# Designing a minibinder against YedZ

The target is the sulfoxide reductase heme-binding subunit YedZ from Pseudonocardiaceae, or possibly one domain of it: MKHSYRVSVDNDRCRRFGICADEAAQLFRLTPRGGLNYQRAVPADALEAAQAAVRSCPTLAISLEERR

The starting design is a 94-residue minibinder: MSAEELLKRLIKIIKRNKETVRKAKKLAENSPPSEKYVSEVYEYEFILDRLSEIVVSKIKKGRLKKAEKILEIKIEVNKELDELVKEIKKEIKQ

Co-folded model of the target and the binder:
Amino acid sequence: MKHSYRVSVDNDRCRRFGICADEAAQLFRLTPRGGLNYQRAVPADALEAAQAAVRSCPTLAISLEERR
Amino acid sequence: MSAEELLKRLIKIIKRNKETVRKAKKLAENSPPSEKYVSEVYEYEFILDRLSEIVVSKIKKGRLKKAEKILEIKIEVNKELDELVKEIKKEIKQ
């Protein structure tokens, strides 16, 4: 049985610093218009990067959930 | 940039941040216009403190380029707080 992980971003907390994109470029990308696009599903090979993005967000805007 | 140089820069920036936060708190807390300003100043303080923790963490892990980038973000956030200070001063004059 495999666990799956998902990320979510609280748009009200996120200040668009882009630290998450630097930590987890596979999952997060700043857009040309100043927004943030992100992939909700976290592949196994991106989990460590997702965790680093969560820890490095200064506004605590990113959540990482385990789903079964 | 070396870890020692980054730490010295961080210390200088922390000193600058604390001065700006202290000034902003005084203006916001002694201005009857808005709980909004007090809330914003404390939020900036939280963000600035968190950014310092992240810089230290990156330095400890040998991620010096990432630490430097986070330090630049810290500088920009302090500039935002400087602008808030100016805004509060203008509102008090009215």

The site on the target combines loop residues R15, F17, C57, P58, T59 and L60 with helical residues I19, D22, E23, R55 and S56. The binder's second helix lies along the target's R55 to L60 stretch, while its third helix covers target F17 and I19. Binder lysines from both helices reach the target's acidic pair, D22 and E23.

All structures and binding effects described here are computed, and it would take experiments to confirm them. Mutations always refer to the binder, and each variant is built on the best design so far and compared with it.

1. F46R+R50M scores below the starting design. In the second helix, F46 rests against target L60, and R50 hydrogen bonds to the backbone of target R55 and C57. The new R46 finds no stable partner, while M50 touches target P58 and L60 but makes neither hydrogen bond. Either loss could explain the result.

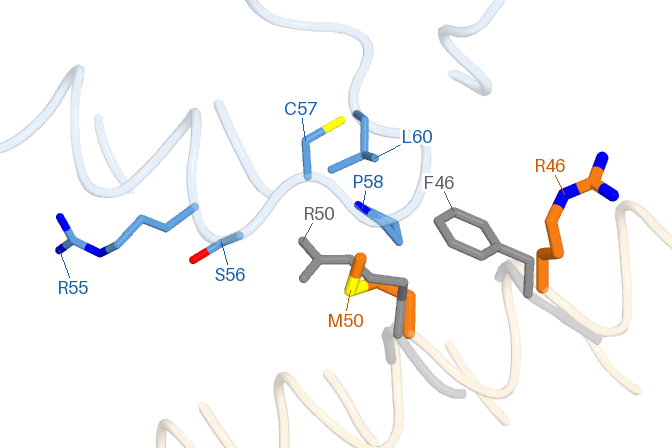
F46R+R50M beside target R55, C57, P58 and L60, with old side chains in gray, new ones in orange and target residues in blue. In every panel, a dashed line is a polar contact in that particular model; the text goes by what most predictions agree on, which may be fewer bonds.

2. With R50V, predicted affinity decreases. Valine still meets target P58, but it cannot hydrogen bond to the target backbone. Nearby, binder I54 loses touch with target P58, and binder K58 loses its hydrogen bond to target S56. A purely nonpolar side chain seems insufficient at position 50.

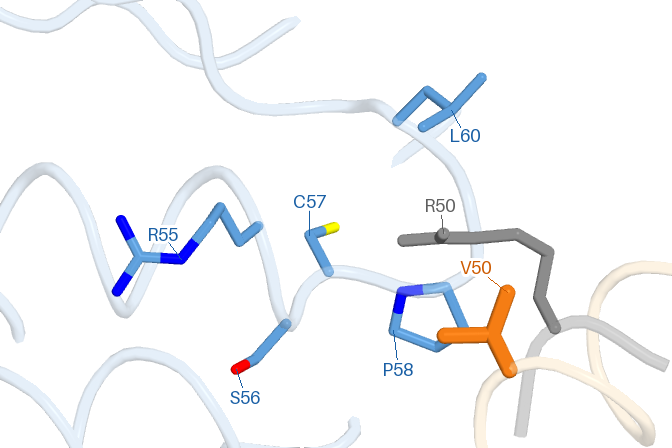
R50V beside target R55 through P58 and L60.

3. F46W is predicted to be harmful. The larger ring reaches target P58 as well as L60, but binder R50 no longer bonds to the backbone of target C57. The added bulk may gain its packing at the expense of a neighbor's polar contact.

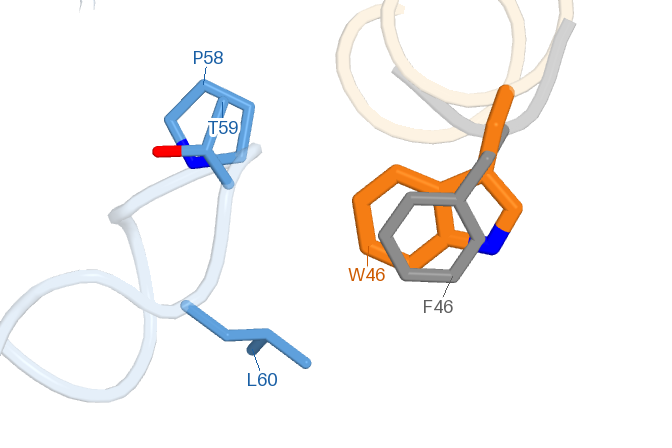
F46W with target P58, T59 and L60.

4. E43Q+I54M scores far below the starting design. Position 43, in the second helix, has no lasting contact before or after. Further along, M54 keeps isoleucine's contacts with target S56 and P58 and extends to target I19. Meanwhile binder I70 loses that same I19, and binder K58 loses its bond to target S56. Methionine may be crowding its neighbors, although its effect cannot be separated from that of E43Q.

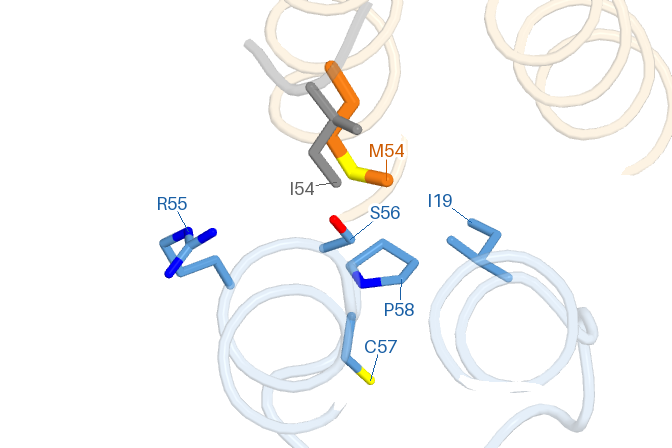
I54M among target I19, S56 and P58.

5. F46Y is inferior by the score. Tyrosine adds just a hydroxyl, yet it only grazes target P58 and L60, where phenylalanine sits against L60. Binder R50 again loses its bond to target C57, suggesting that this spot has little tolerance for an enlarged ring.

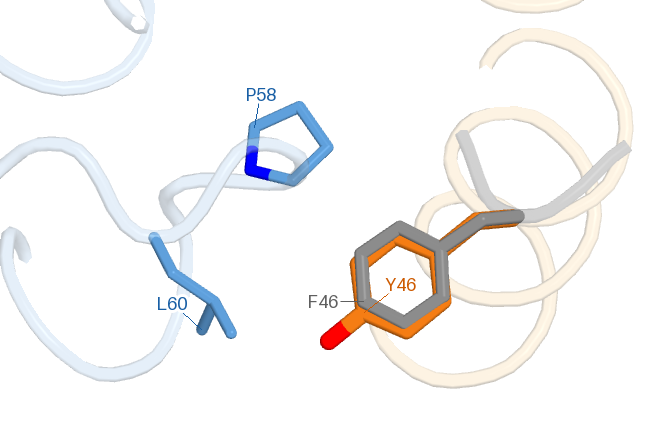
F46Y next to target P58 and L60.

6. I70L is predicted to be harmless, with about the same score. Both side chains reach from the third helix to target I19, so either hydrophobic shape appears to serve. With no clear gain, I70 stays.

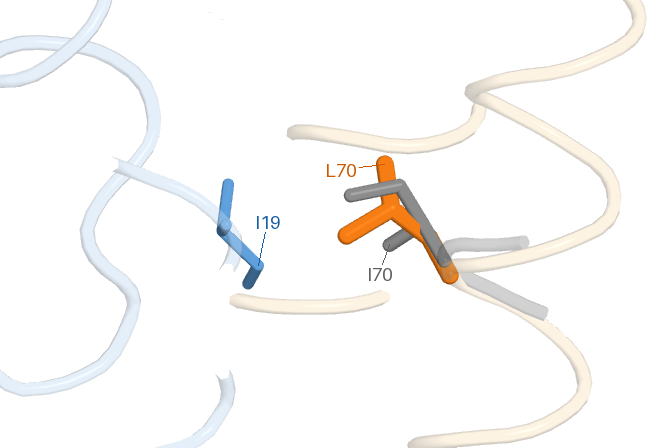
I70L facing target I19.

7. Predicted affinity decreases with K58Q+K61D. In the second helix, K58 forms a salt bridge with target E23 and a hydrogen bond with target S56, whereas glutamine only brushes them. D61 removes a positive charge near target R55 but makes no stable contact, and binder R63 picks up a salt bridge to target E23. These compensations seem too small to replace the lysine's interactions.

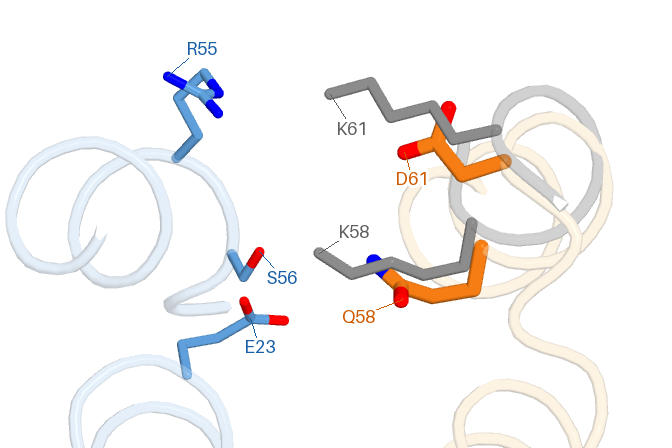
K58Q+K61D with target E23, R55 and S56.

8. K58H+K66H scores below the starting design. Both lysines pair with target E23, K66 doing so from the third helix. H58 hardly reaches that glutamate, and H66 lies against target D22 instead. Binder R63 again bridges to target E23, but histidine is short and mostly neutral, so the variant probably offers this acidic patch less attraction overall.

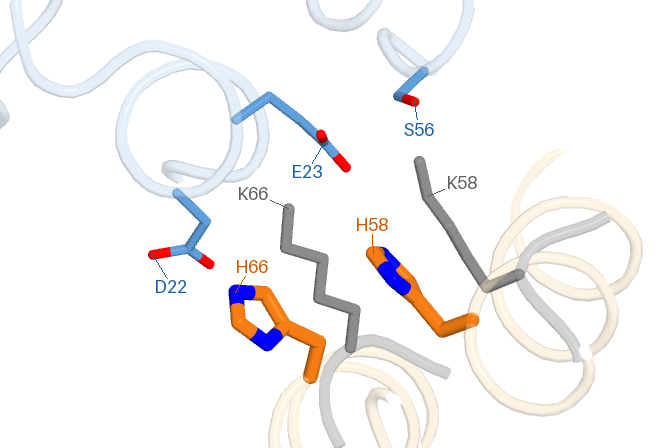
K58H+K66H near target D22, E23 and S56.

9. R50N+S52G is superior by the score and becomes the best design so far. Asparagine trades arginine's bonds to the backbone of target R55 and C57 for one to the backbone of target P58, while still resting against that proline. Position 52, also in the second helix, has no stable target contact in either form. A compact hydrogen bond donor may suit this loop, but G52 could contribute indirectly. Both mutations carry forward.

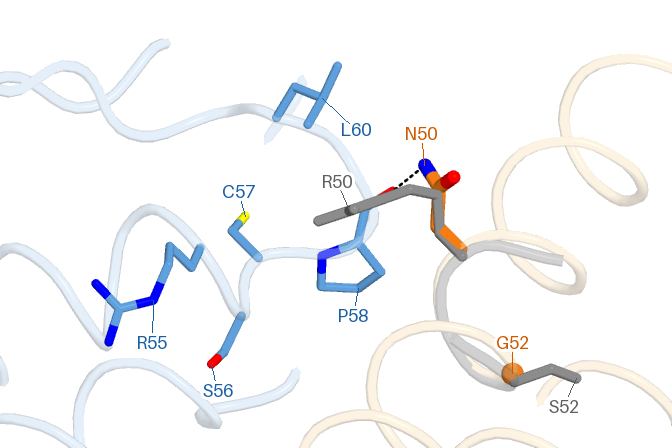
R50N+S52G alongside target R55, C57, P58 and L60.

10. With I47N, predicted affinity decreases sharply. Isoleucine in the second helix fits against target F17 and T59. Asparagine loses the aromatic ring and only skims target R15, P58 and T59. An amide is probably a poor match here, since it must shed water to cover a largely nonpolar surface.

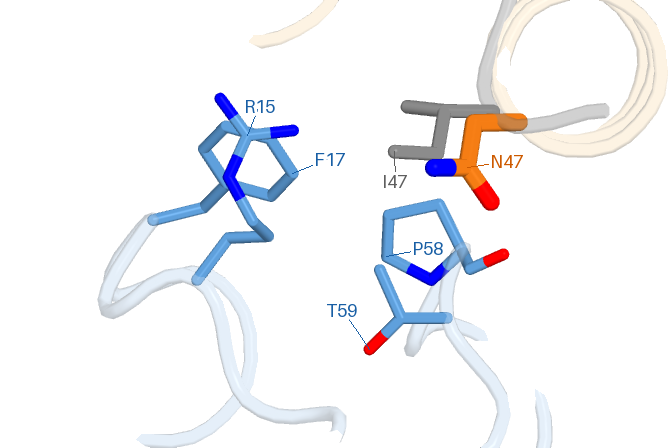
I47N among target R15, F17, P58 and T59.

11. L48F+I54L is inferior by the score to the best design so far. Neither residue at position 48 engages the target steadily, and L54 touches target S56 and P58 just as isoleucine does. The contacts do not explain the decline.

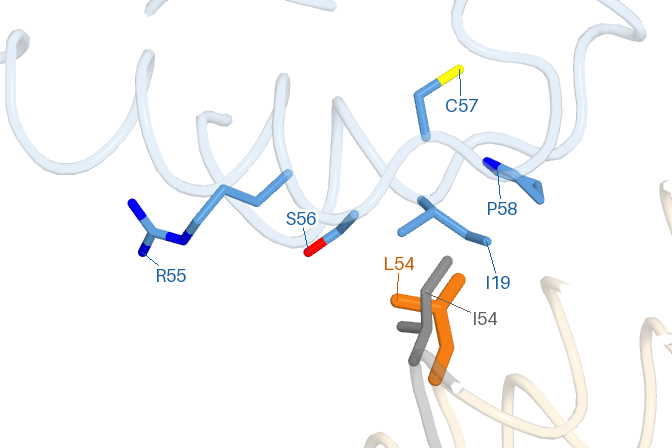
I54L with target I19, S56 and P58.

12. I54R is predicted to be very harmful. Arginine keeps contact with target S56 but gives up P58. Binder K58 also loses its hydrogen bond to target S56, and binder K66 its salt bridge to target E23. A long, charged side chain appears to unsettle a region where compact isoleucine fits.

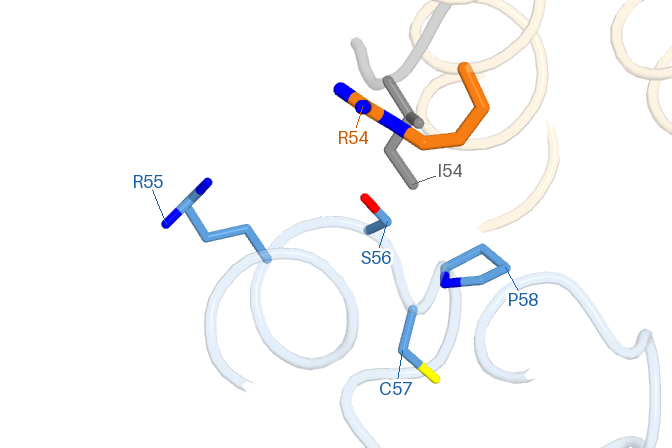
I54R beside target R55 through P58.

13. K69A scores below the best design so far. The lysine, in the third helix, forms a salt bridge with target D22, and alanine offers no contact in its place. As the only mutation, it suggests that this charge pair is useful.

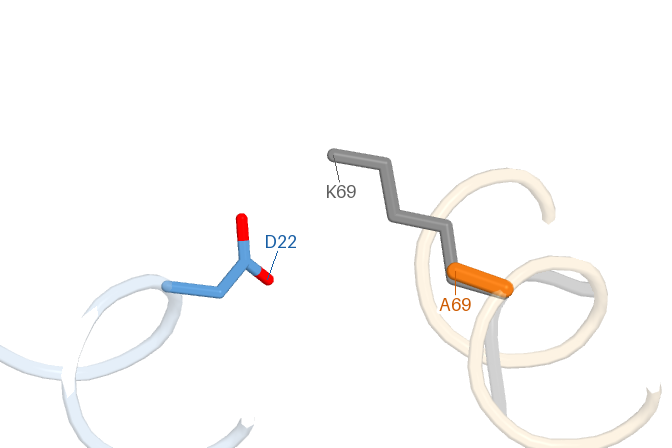
K69A opposite target D22.

14. E80D leaves predicted affinity essentially unchanged. In the best design so far, E80 in the third helix pairs with target R15, a contact the shorter aspartate does not hold. This salt bridge apparently adds little, perhaps because water competes for both charges. E80 is retained.

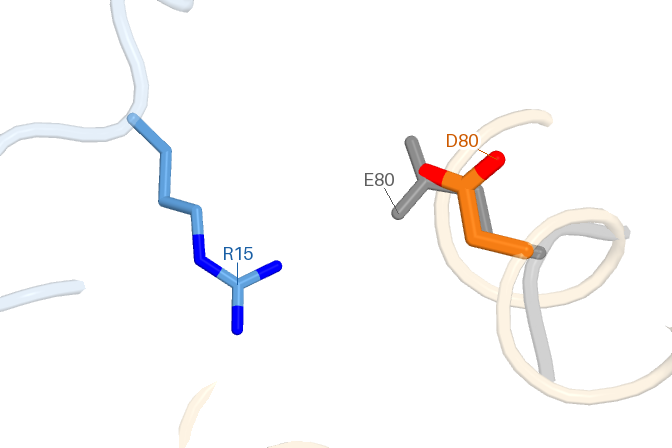
E80D near target R15.

15. K58D+K69E is far inferior by the score. The two lysines pair with target E23 and D22, respectively, and the mutations reverse both charges. The binder can no longer be placed reliably on the target, so its new contacts are unknown. Repulsion from the acidic pair is a plausible cause.

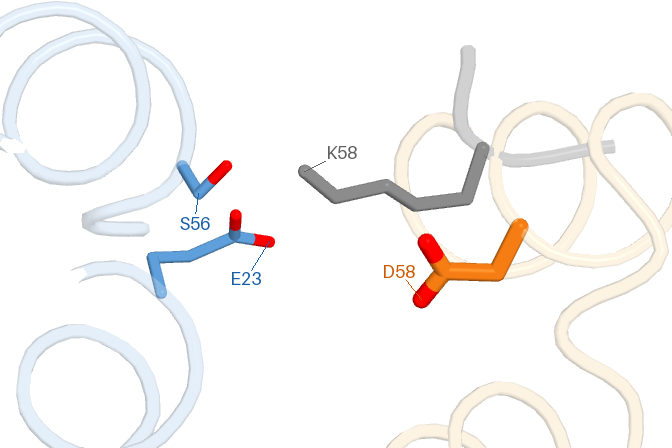
K58D with target E23 and S56.

16. L51I scores about level with the best design so far. Either side chain reaches from the second helix to target P58, which suggests that hydrophobic contact matters more here than branching. L51 stays.

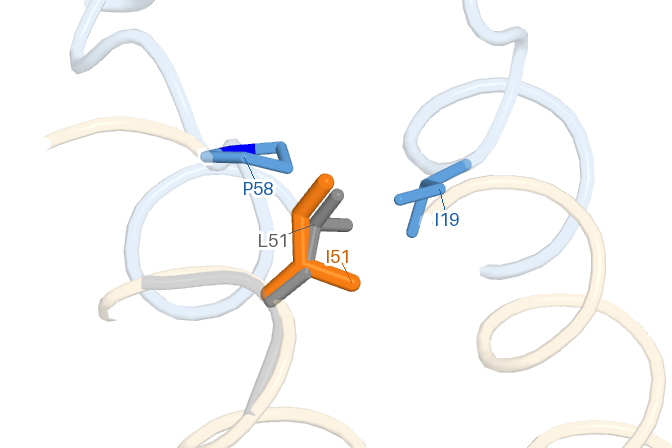
L51I near target I19 and P58.

17. Predicted affinity increases with K66L, and the mutation is kept. Lysine lies along target E23 and forms a salt bridge with it, whereas leucine settles against target D22. Binder K58 still pairs with target E23, so a further lysine there may be dispensable. Leucine could also ease crowding among positive charges and steady the helix, though the contacts alone do not establish why it helps.

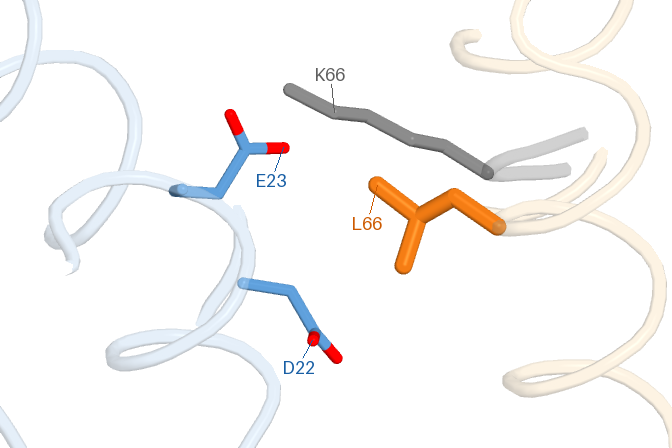
K66L beside target D22 and E23.

The best design overall carries R50N+S52G+K66L. It scores far above the starting design, and its interface is predicted with confidence.

Its sequence is: MSAEELLKRLIKIIKRNKETVRKAKKLAENSPPSEKYVSEVYEYEFILDNLGEIVVSKIKKGRLKLAEKILEIKIEVNKELDELVKEIKKEIKQ

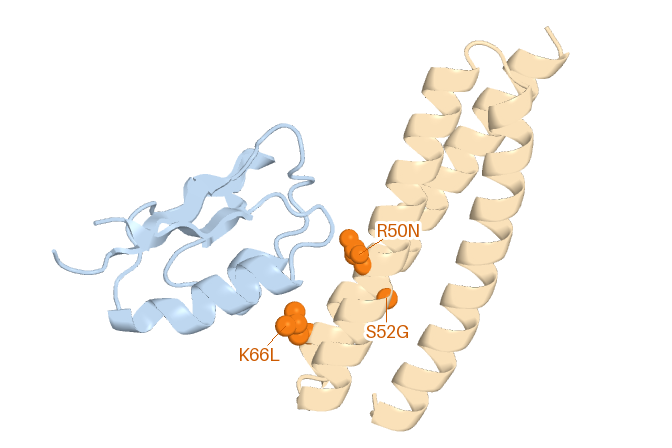
The final complex, with the target in pale blue, the binder in pale orange and the changes R50N, S52G and K66L as orange spheres.

Against this target, the predictions favor a closely fitted hydrophobic face across two helices. On the second helix, binder F46 covers target L60, I47 meets target F17 and T59, and L51 and I54 rest on target P58. On the third, binder I70, I73 and V77 cover target I19 and F17. Leucine and isoleucine look interchangeable at positions 51 and 70, while phenylalanine at 46 and isoleucine at 47 and 54 fare best among the residues tried.

Around that face, they favor a side chain at binder position 50 that can hydrogen bond to the target backbone, with asparagine, tested only alongside G52, scoring best. Lysines at 58 and 69 complement target E23 and D22, and in the final design binder R63 also reaches target E23 from a loop. Not every salt bridge earns its place: position 66 scores better as leucine, and the one from position 80 seems optional.

The changes they advise against are larger rings at 46, a polar residue at 47, purely nonpolar residues at 50, long or charged residues at 54, and removing or, above all, reversing the positive charges at 58 and 69.